# Shaping a nanobody against a MarR family protein

The target was a MarR family protein from Actinomyces massiliensis, or possibly one domain of it: MTTAQFTAMAALANGERTQAEVAVAIAVDPRNIGATVKQLVAVGWVQTRRHPEDARARLLSLTPEGQAWWSALQPTLRTERERFFQALTPKELSTLEDLLGRLESFHAGGSTNARDVEELDI

The starting binder was a nanobody, numbered here sequentially rather than by an antibody scheme: QVQLQESGGGLVQPGGSLRLSCAASGSLYNLLMSGWYRQTPGNQRELVATIAFNGKTSYADSLKGRFTISRENAENTVYLQMNSLKPEDTAIYYCKYTDSTPSGILLAYWGQGTQVTVSS

The two are predicted to dock like this:
């Protein structure tokens, strides 16, 4: 499973997004996202539908099987996240959270649709 | 090169039990997930149960705890234990394996299907 496939599923874990939104979220060229999505659709983990208000946009979501896979992976990811952050003291972690919060606020203030950027930074 | 062979289907009375098996022949690279689907004529295949590489299972809500998926790691075999069978469980049951190559290409393999018929 490639990093691009994994991060695309992460971007869809909390809801439906356009293919363009997923490409931005995972920091890939929009011309390169198609192959990643095609692989995930071919194995039945991602499904597509036409955007109801923009026929040119494709909406992506996890299938029931894709959701089952993502849910099965969460305990392992949680453990690795905890291990990653244990190298920091509580004070250092608090500083990091503050710094990340300032970046999120800056990007939220600079866009009318800031949610499509701030939550999907990798 | 990987082929899946289902077995254990057949005719059973309502309230009865069956155990389906799905054995993989050939070599898998990195098995991510296995699952069971079922299909009735004129309908799409529906997901019944999954088991991931780490043993985590998931089930369709409509089964209400009647089915159990399990795996025998040493032989690449996945099972579906079906209890308290009802006529509406009559379908062709398919197993599916999802594998990943070392280069990260995702591969889905399907069995040929096994008929389960629940009738008096």
């Amino acid at each position: 499973m490639t990093t691009a496939q994994f991060t695309a599923m992460a971007a869809l874990a909390n809801g439906e997004r356009t293919q363009a939104e997923v490409a931005v979220a995972i920091a890939v060229d929009p011309r390169n996202i198609g192959a990643t999505v095609k692989q995930l659709v071919a194995v039945g983990w991602v499904q597509t539908r036409r955007h109801p208000e923009d026929a040119r946009a494709r909406l992506l979501s996890l299938t029931p099987e894709g959701q089952a896979w993502w849910s099965a992976l969460q305990p392992t990811l949680r453990t690795e996240r905890e291990r990653f952050f244990q190298a920091l003291t509580p004070k250092e972690l608090s500083t990091l959270e503050d710094l990340l919060g300032r970046l999120e606020s800056f990007h939220a203030g600079g866009s009318t649709n800031a949610r499509d950027v701030e939550e999907l930074d990798i | 090169q990987v082929q899946l062979q289902e077995s254990g289907g057949g005719l059973v009375q309502p309230g009865g039990s069956l155990r389906l098996s799905c054995a993989a022949s050939g070599s898998l690279y990195n098995l991510l997930m296995s699952g069971w689907y079922r299909q009735t004529p004129g309908n799409q295949r529906e997901l019944v149960a999954t088991i991931a590489f780490n043993g985590k299972t998931s089930y369709a809500d409509s089964l209400k705890g009647r089915f159990t998926i399990s795996r025998e790691n040493a032989e690449n075999t996945v099972y579906l234990q079906m209890n308290s069978l009802k006529p509406e469980d009559t379908a062709i049951y398919y197993c599916k394996y999802t594998d990943s190559t070392p280069s990260g290409i995702l591969l889905a393999y399907w069995g040929q299907g096994t008929q389960v018929t629940v009738s008096s």

The site was largely helical. The target offered a hydrophobic surface made of Val43, Trp45, Ala68, Trp69, Ala72 and Leu73, with the acidic Glu65 alongside and the N-terminal Met1, Thr2 and Gln5 at one edge. Every structure and outcome here was predicted, and none came from measurement. Each step made substitutions in the best binder so far, the incumbent.

## Step 1: Lys56Tyr and Lys96Ala

With Lys56Tyr and Lys96Ala, predicted affinity rose, and the variant became the incumbent. In CDR2, Lys56 had rested against the target's Ala72, and the tyrosine covered Ser71 as well. In CDR3, alanine gave up Lys96's salt bridge to the target's Glu65 and its hydrogen bond to the Val43 backbone. A flat ring lying over small helical residues may have outweighed that loss, but neither substitution was tested alone.

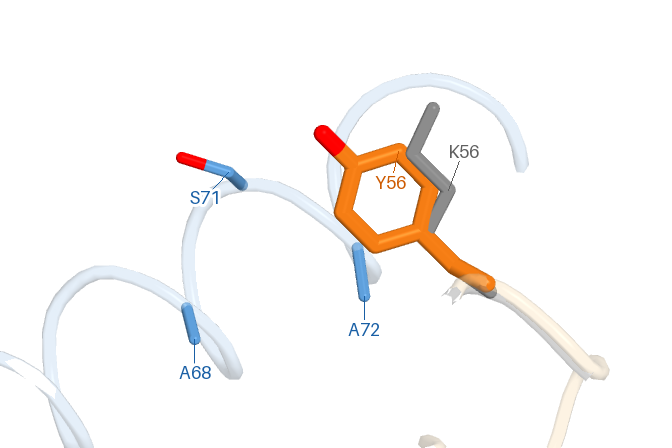
Lys56Tyr beside Ala68, Ser71 and Ala72, with the old side chain gray, the new one orange and target residues blue. The close-ups each come from a single predicted structure, whose polar contacts are dashed; the text counts only contacts that most of the models share.

## Step 2: Tyr56Arg, Gly104Ser and Leu107Val

Tyr56Arg, Gly104Ser and Leu107Val scored far below the incumbent. No reliable binding pose emerged, so only the old contacts offered clues. Arginine replaced the ring over the target's Ser71 and Ala72 with a flexible, charged chain, while the binder's Gly104 and Leu107 had only grazed the target.

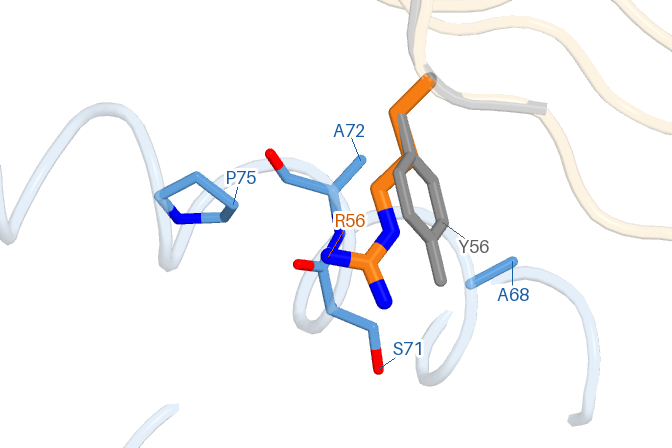
Tyr56Arg, overlaid on the earlier pose, near target Ser71 and Ala72.

## Step 3: Asn54Ile and Ser100Gly

Computed binding went down sharply with Asn54Ile and Ser100Gly, and the binder could not be placed with confidence. Asn54 had hydrogen-bonded to the target's Thr76 and Ala72 backbone, and Ser100 to its Met1 backbone. Neither isoleucine nor glycine has a side chain able to form such bonds, a plausible reason for the loss.

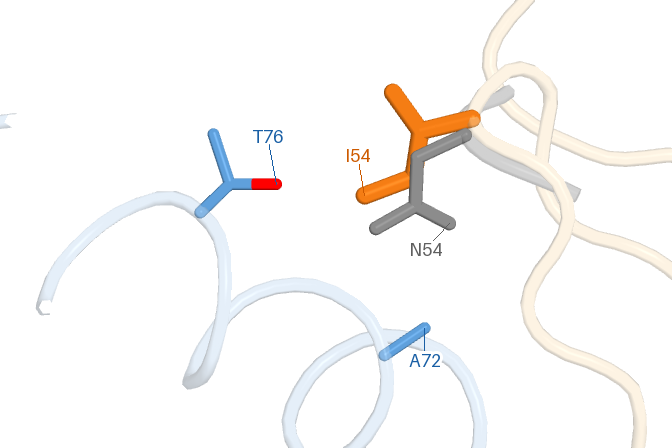
Asn54Ile, overlaid on the earlier pose, near target Ala72 and Thr76.

## Step 4: Leu32Tyr and Thr98Val

Leu32Tyr with Thr98Val was expected to hurt badly, and gave no dependable complex. Leu32 in CDR1 and Thr98 in CDR3 had both leaned on the target's Trp45. Tyrosine added bulk and valine removed a hydroxyl, and either might have disturbed the fit around that ring.

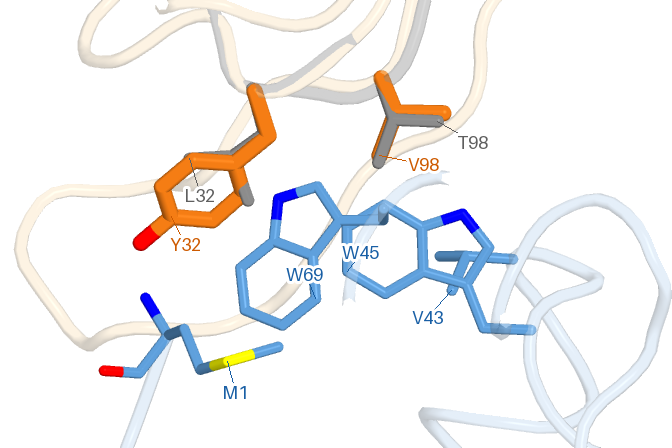
Leu32Tyr and Thr98Val, overlaid on the earlier pose, near target Trp45 and Trp69.

## Step 5: Leu32Ile and Asn54Tyr

The modelled interaction got much weaker with Leu32Ile and Asn54Tyr, and its geometry became uncertain. Isoleucine stayed hydrophobic but branched closer to the backbone, perhaps fitting the target's Trp45 less well. Tyrosine was probably too long to reproduce Asn54's hydrogen bonds to the target's Ala72 and Thr76.

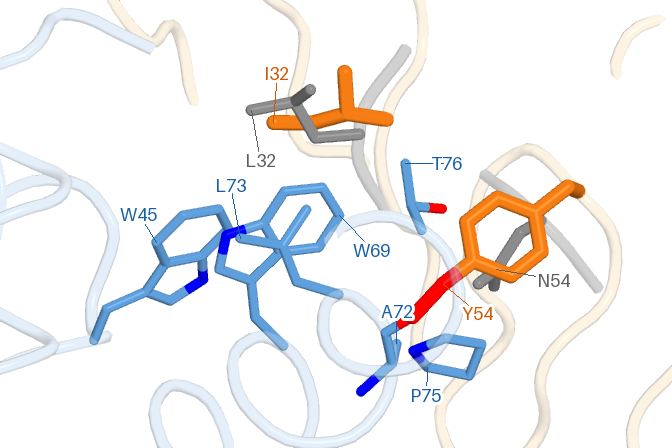
Asn54Tyr and Leu32Ile with target Trp45, Trp69, Ala72 and Thr76.

## Step 6: Leu32Asp, Tyr56Arg and Leu107Arg

After Leu32Asp, Tyr56Arg and Leu107Arg, predicted affinity fell steeply, leaving no trustworthy pose. The substitutions put charges where the binder had met the target's Trp45, Ala72 and, faintly, Val43. Burying charge against nonpolar groups is costly, which may explain the result.

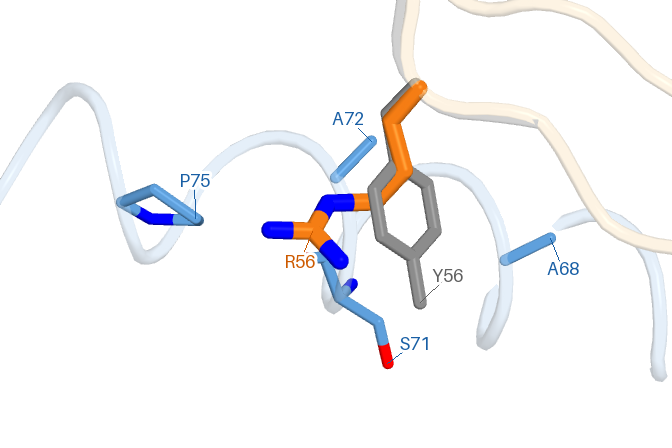
Tyr56Arg, overlaid on the earlier pose, with target Ala68, Ser71, Ala72 and Pro75.

## Step 7: Gly104Thr and Leu107Met

The variant carrying Gly104Thr and Leu107Met scored far below the incumbent and found no convincing placement. Gly104 had only brushed the target's Met1, Thr2 and Gln5, and Leu107 its Val43. Such light contacts did not explain so large a loss.

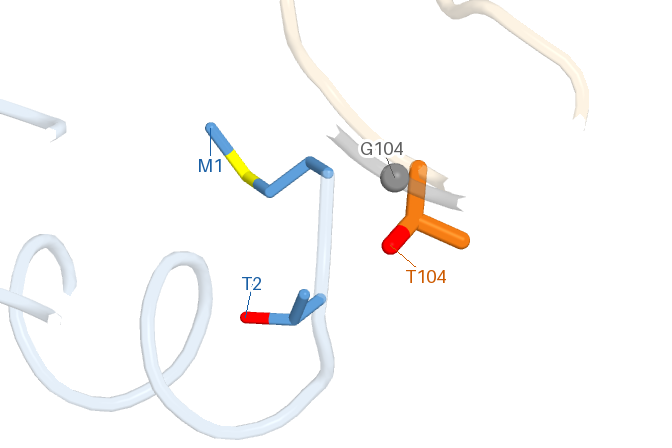
Gly104Thr beside target Met1 and Thr2.

## Step 8: Met33Arg and Ser34Ala

Met33Arg and Ser34Ala sent computed binding far down, with the pose left unresolved. Met33 had lain against the target's Trp45 and Trp69, whereas Ser34 had made no lasting contact. A charged arginine may have suited that hydrophobic spot poorly, although alanine could also have altered the support for CDR1.

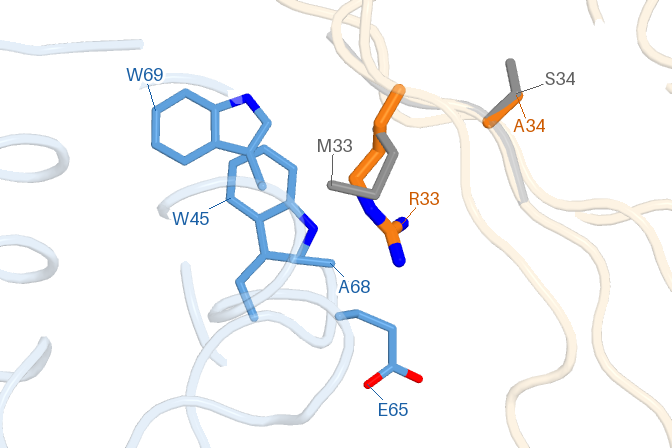
Met33Arg and Ser34Ala, overlaid on the earlier pose, near target Trp45, Glu65 and Trp69.

## Step 9: Thr98Ser, Gly104Ile and Ala108Lys

Together, Thr98Ser, Gly104Ile and Ala108Lys were expected to hurt severely, and no clear pose survived. Serine removed a methyl group from a residue touching the target's Trp45, isoleucine added bulk near its N-terminus, and lysine brought charge toward its Val43. Any of these could have contributed.

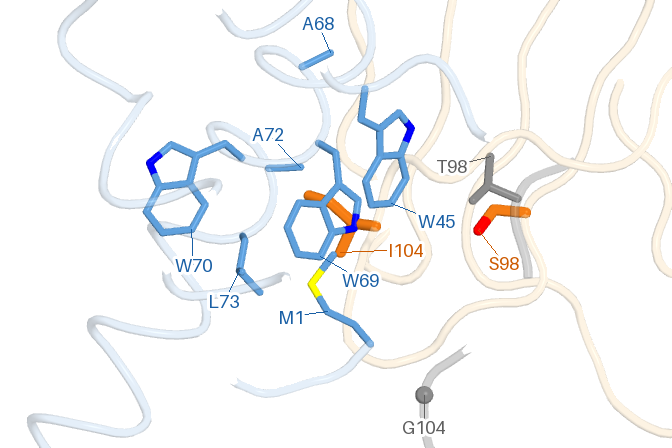
Gly104Ile and Thr98Ser, overlaid on the earlier pose, with target Met1, Trp45 and Trp69.

## Step 10: Leu32Trp and Met33Tyr

Leu32Trp and Met33Tyr made the modelled interaction far weaker and the binder's placement doubtful. Both original side chains had met the target's Trp45, with Met33 also reaching Trp69. Large, rigid rings side by side may have crowded a surface that aliphatic chains had fitted.

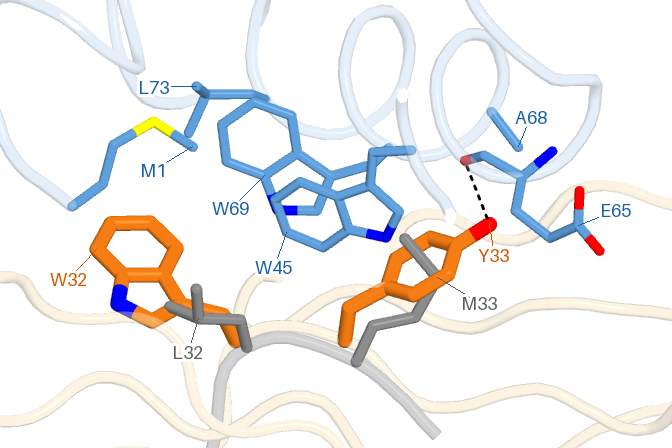
Met33Tyr and Leu32Trp with target Trp45, Glu65 and Trp69.

## Step 11: Leu32Ile and Phe53Leu

Predicted affinity fell a long way with Leu32Ile and Phe53Leu, and the complex was no longer well defined. Leu32 had touched the target's Trp45, and Phe53 its Leu73. Both replacements were hydrophobic, which suggested that shape and reach mattered too.

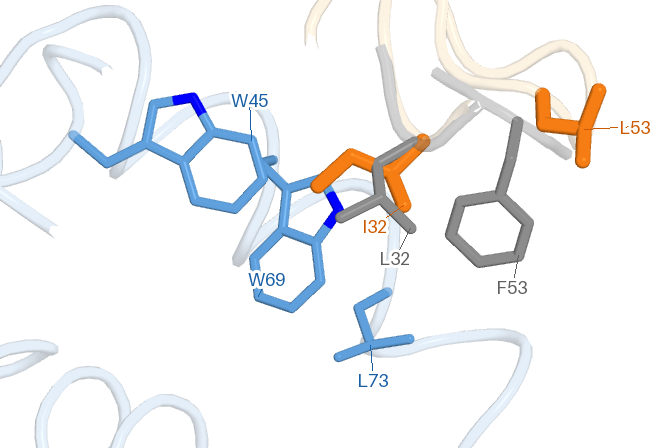
Leu32Ile and Phe53Leu, overlaid on the earlier pose, near target Trp45, Trp69 and Leu73.

## Step 12: Met33Leu, Tyr56Gly and Thr98Ile

With Met33Leu, Tyr56Gly and Thr98Ile, the design scored far below the incumbent and lacked a credible pose. Glycine removed the ring covering the target's Ser71 and Ala72, while the other substitutions reshaped side chains against its Trp45. Lost packing, crowding or both could have been responsible.

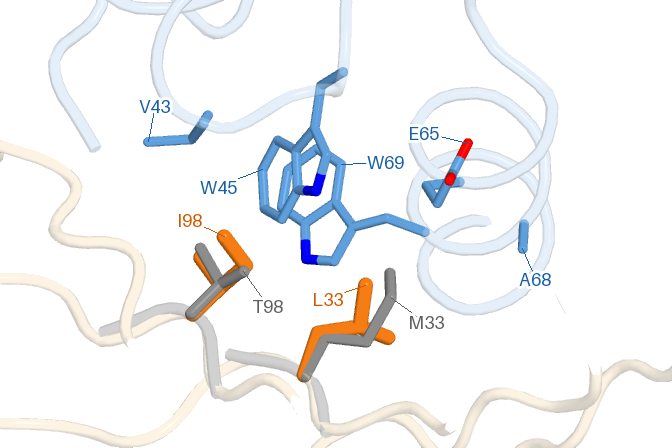
Met33Leu and Thr98Ile, overlaid on the earlier pose, near target Trp45, Glu65 and Trp69.

## Step 13: Leu32Pro, Asn54Tyr and Gly104Asn

Computed binding dropped heavily with Leu32Pro, Asn54Tyr and Gly104Asn, and no new contacts could be trusted. Proline may have bent CDR1 away from the target's Trp45, and tyrosine probably forfeited Asn54's hydrogen bonds. Any effect of Asn104 could not be separated from these.

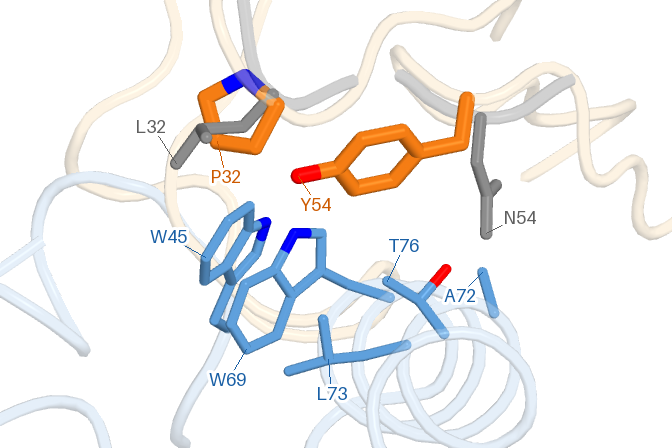
Asn54Tyr and Leu32Pro, overlaid on the earlier pose, near target Trp45, Ala72 and Thr76.

## Step 14: Ser58Thr and Ile105Thr

Ser58Thr and Ile105Thr scored above the incumbent, and both were carried forward. Ser58 had hardly reached the target's Ala68, but threonine, with its extra methyl group, settled against it. The binder's Met33 gained contact with Ala68 too. Position 105 only skimmed the target's Gln39 before and after, so closer packing around Ala68 seemed the likelier explanation, though it was not isolated.

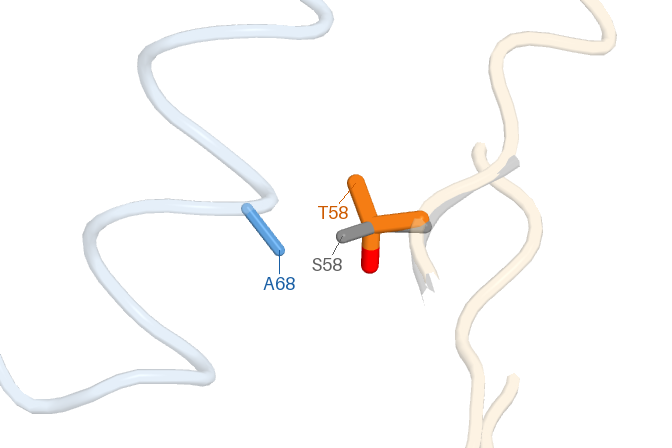
Ser58Thr beside target Ala68.

## Step 15: Met33Leu, Ala96Lys and Leu107Gln

The modelled interaction got stronger with Met33Leu, Ala96Lys and Leu107Gln, making this the new incumbent. The restored Lys96 regained its salt bridge to the target's Glu65 and its hydrogen bond to the Val43 backbone, and the binder's Thr98 now hydrogen-bonded to Glu65 as well. Leu33 kept methionine's contacts with the target's Trp45, Glu65 and Trp69 but not Ala68, while Gln107 stayed at the fringe of Val43.

The polar network around Glu65 was a plausible source of the gain. Yet Lys96 had been removed in one improved variant and restored in another, and Met33Leu had also been part of the loss in step 12. A group's outcome need not describe each of its members.

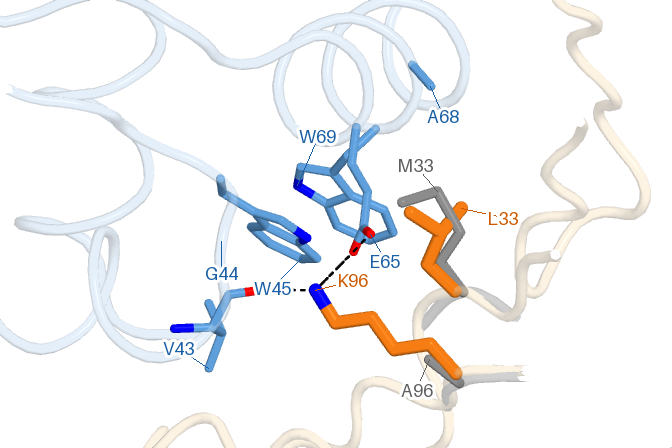
Met33Leu and Ala96Lys with target Val43, Trp45, Glu65 and Trp69.

## Step 16: Lys96Gln, Gly104Phe and Ala108Phe

Lys96Gln, Gly104Phe and Ala108Phe caused a large fall in predicted affinity, with no reliable pose. Neutral glutamine could not keep the salt bridge to the target's Glu65. The phenylalanines may also have crowded the places where Gly104's backbone had bonded to the target's Gln5 and Ala108 had met its Val43.

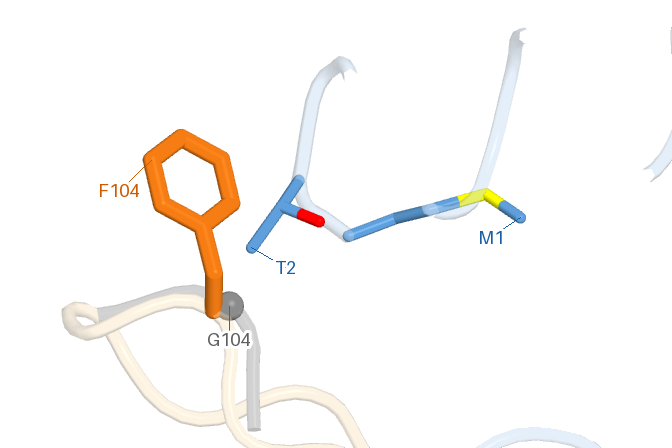
Gly104Phe, overlaid on the earlier pose, near target Met1 and Thr2.

## Step 17: Leu33Phe and Thr58Val

Leu33Phe with Thr58Val was expected to hurt, and the incumbent stayed. Valine preserved the contact with the target's Ala68. Phe33 reached the target's Glu65, Ala68 and Trp69 but lost Trp45. The binder's Leu32 also came off Trp45, and its framework residues Tyr37 and Leu47 stopped packing against Glu65. The larger ring may have wedged its neighbours away from the target.

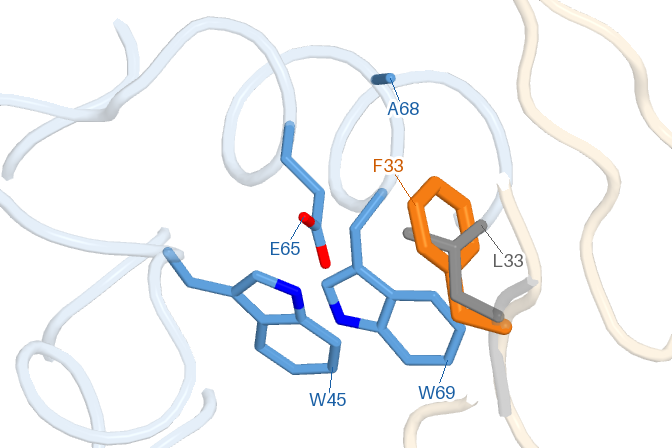
Leu33Phe among target Trp45, Glu65, Ala68 and Trp69.

## Step 18: Ser100Gln and Gly104Lys

Computed binding was about unchanged by Ser100Gln and Gly104Lys, and neither was kept. Gln100 maintained the hydrogen bond to the target's Met1 backbone. Lys104 retained the backbone bond to the target's Gln5 and added contact with Thr2, while the binder's Leu106 lost its packing against Met1. Gain and loss may have cancelled, and glycine was evidently not essential at 104 in this setting.

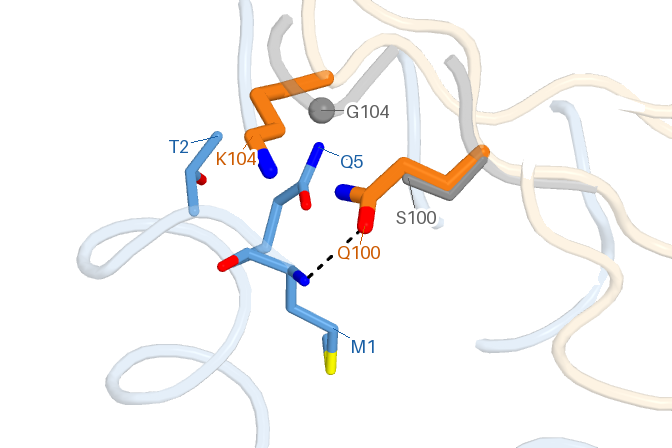
Gly104Lys and Ser100Gln with target Met1, Thr2 and Gln5.

## The resulting design

The best design came from step 15 and scored far above the start in predicted binding. It carried Met33Leu, Lys56Tyr, Ser58Thr, Ile105Thr and Leu107Gln, with Lys96 back in place, and its interface was predicted with confidence.

Its sequence was: QVQLQESGGGLVQPGGSLRLSCAASGSLYNLLLSGWYRQTPGNQRELVATIAFNGYTTYADSLKGRFTISRENAENTVYLQMNSLKPEDTAIYYCKYTDSTPSGTLQAYWGQGTQVTVSS

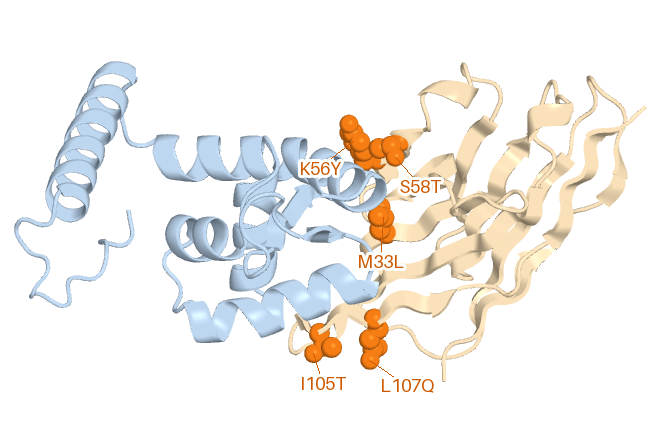
The whole final complex, with the target pale blue, the binder pale orange and side chains that differ from the start as orange spheres.

## What this target wants from a binder

The predictions favored medium-sized aliphatic side chains at binder positions 32 and 33, against the target's Trp45 and Trp69. Along the target helix from Ala68 to Leu73, they favored aromatic Phe53 and Tyr56, hydrogen-bonding Asn54 and compact Thr58. The target's Glu65 was best served by a positive Lys96 with polar Tyr37 and Thr98, while the binder's nonpolar Leu106 and Ala108 covered Val43. Peripheral positions 105 and 107 accepted neutral polar residues.

The predictions disfavored variants with rings or charges at 32 and 33, and every variant that replaced Leu32, Asn54, Tyr56 or Thr98. Most replacements of Gly104 also accompanied large losses, although lysine was tolerated. Because substitutions always came in groups, these preferences remain inferences, but together they favored a closely fitted hydrophobic centre with its surrounding hydrogen bonds preserved.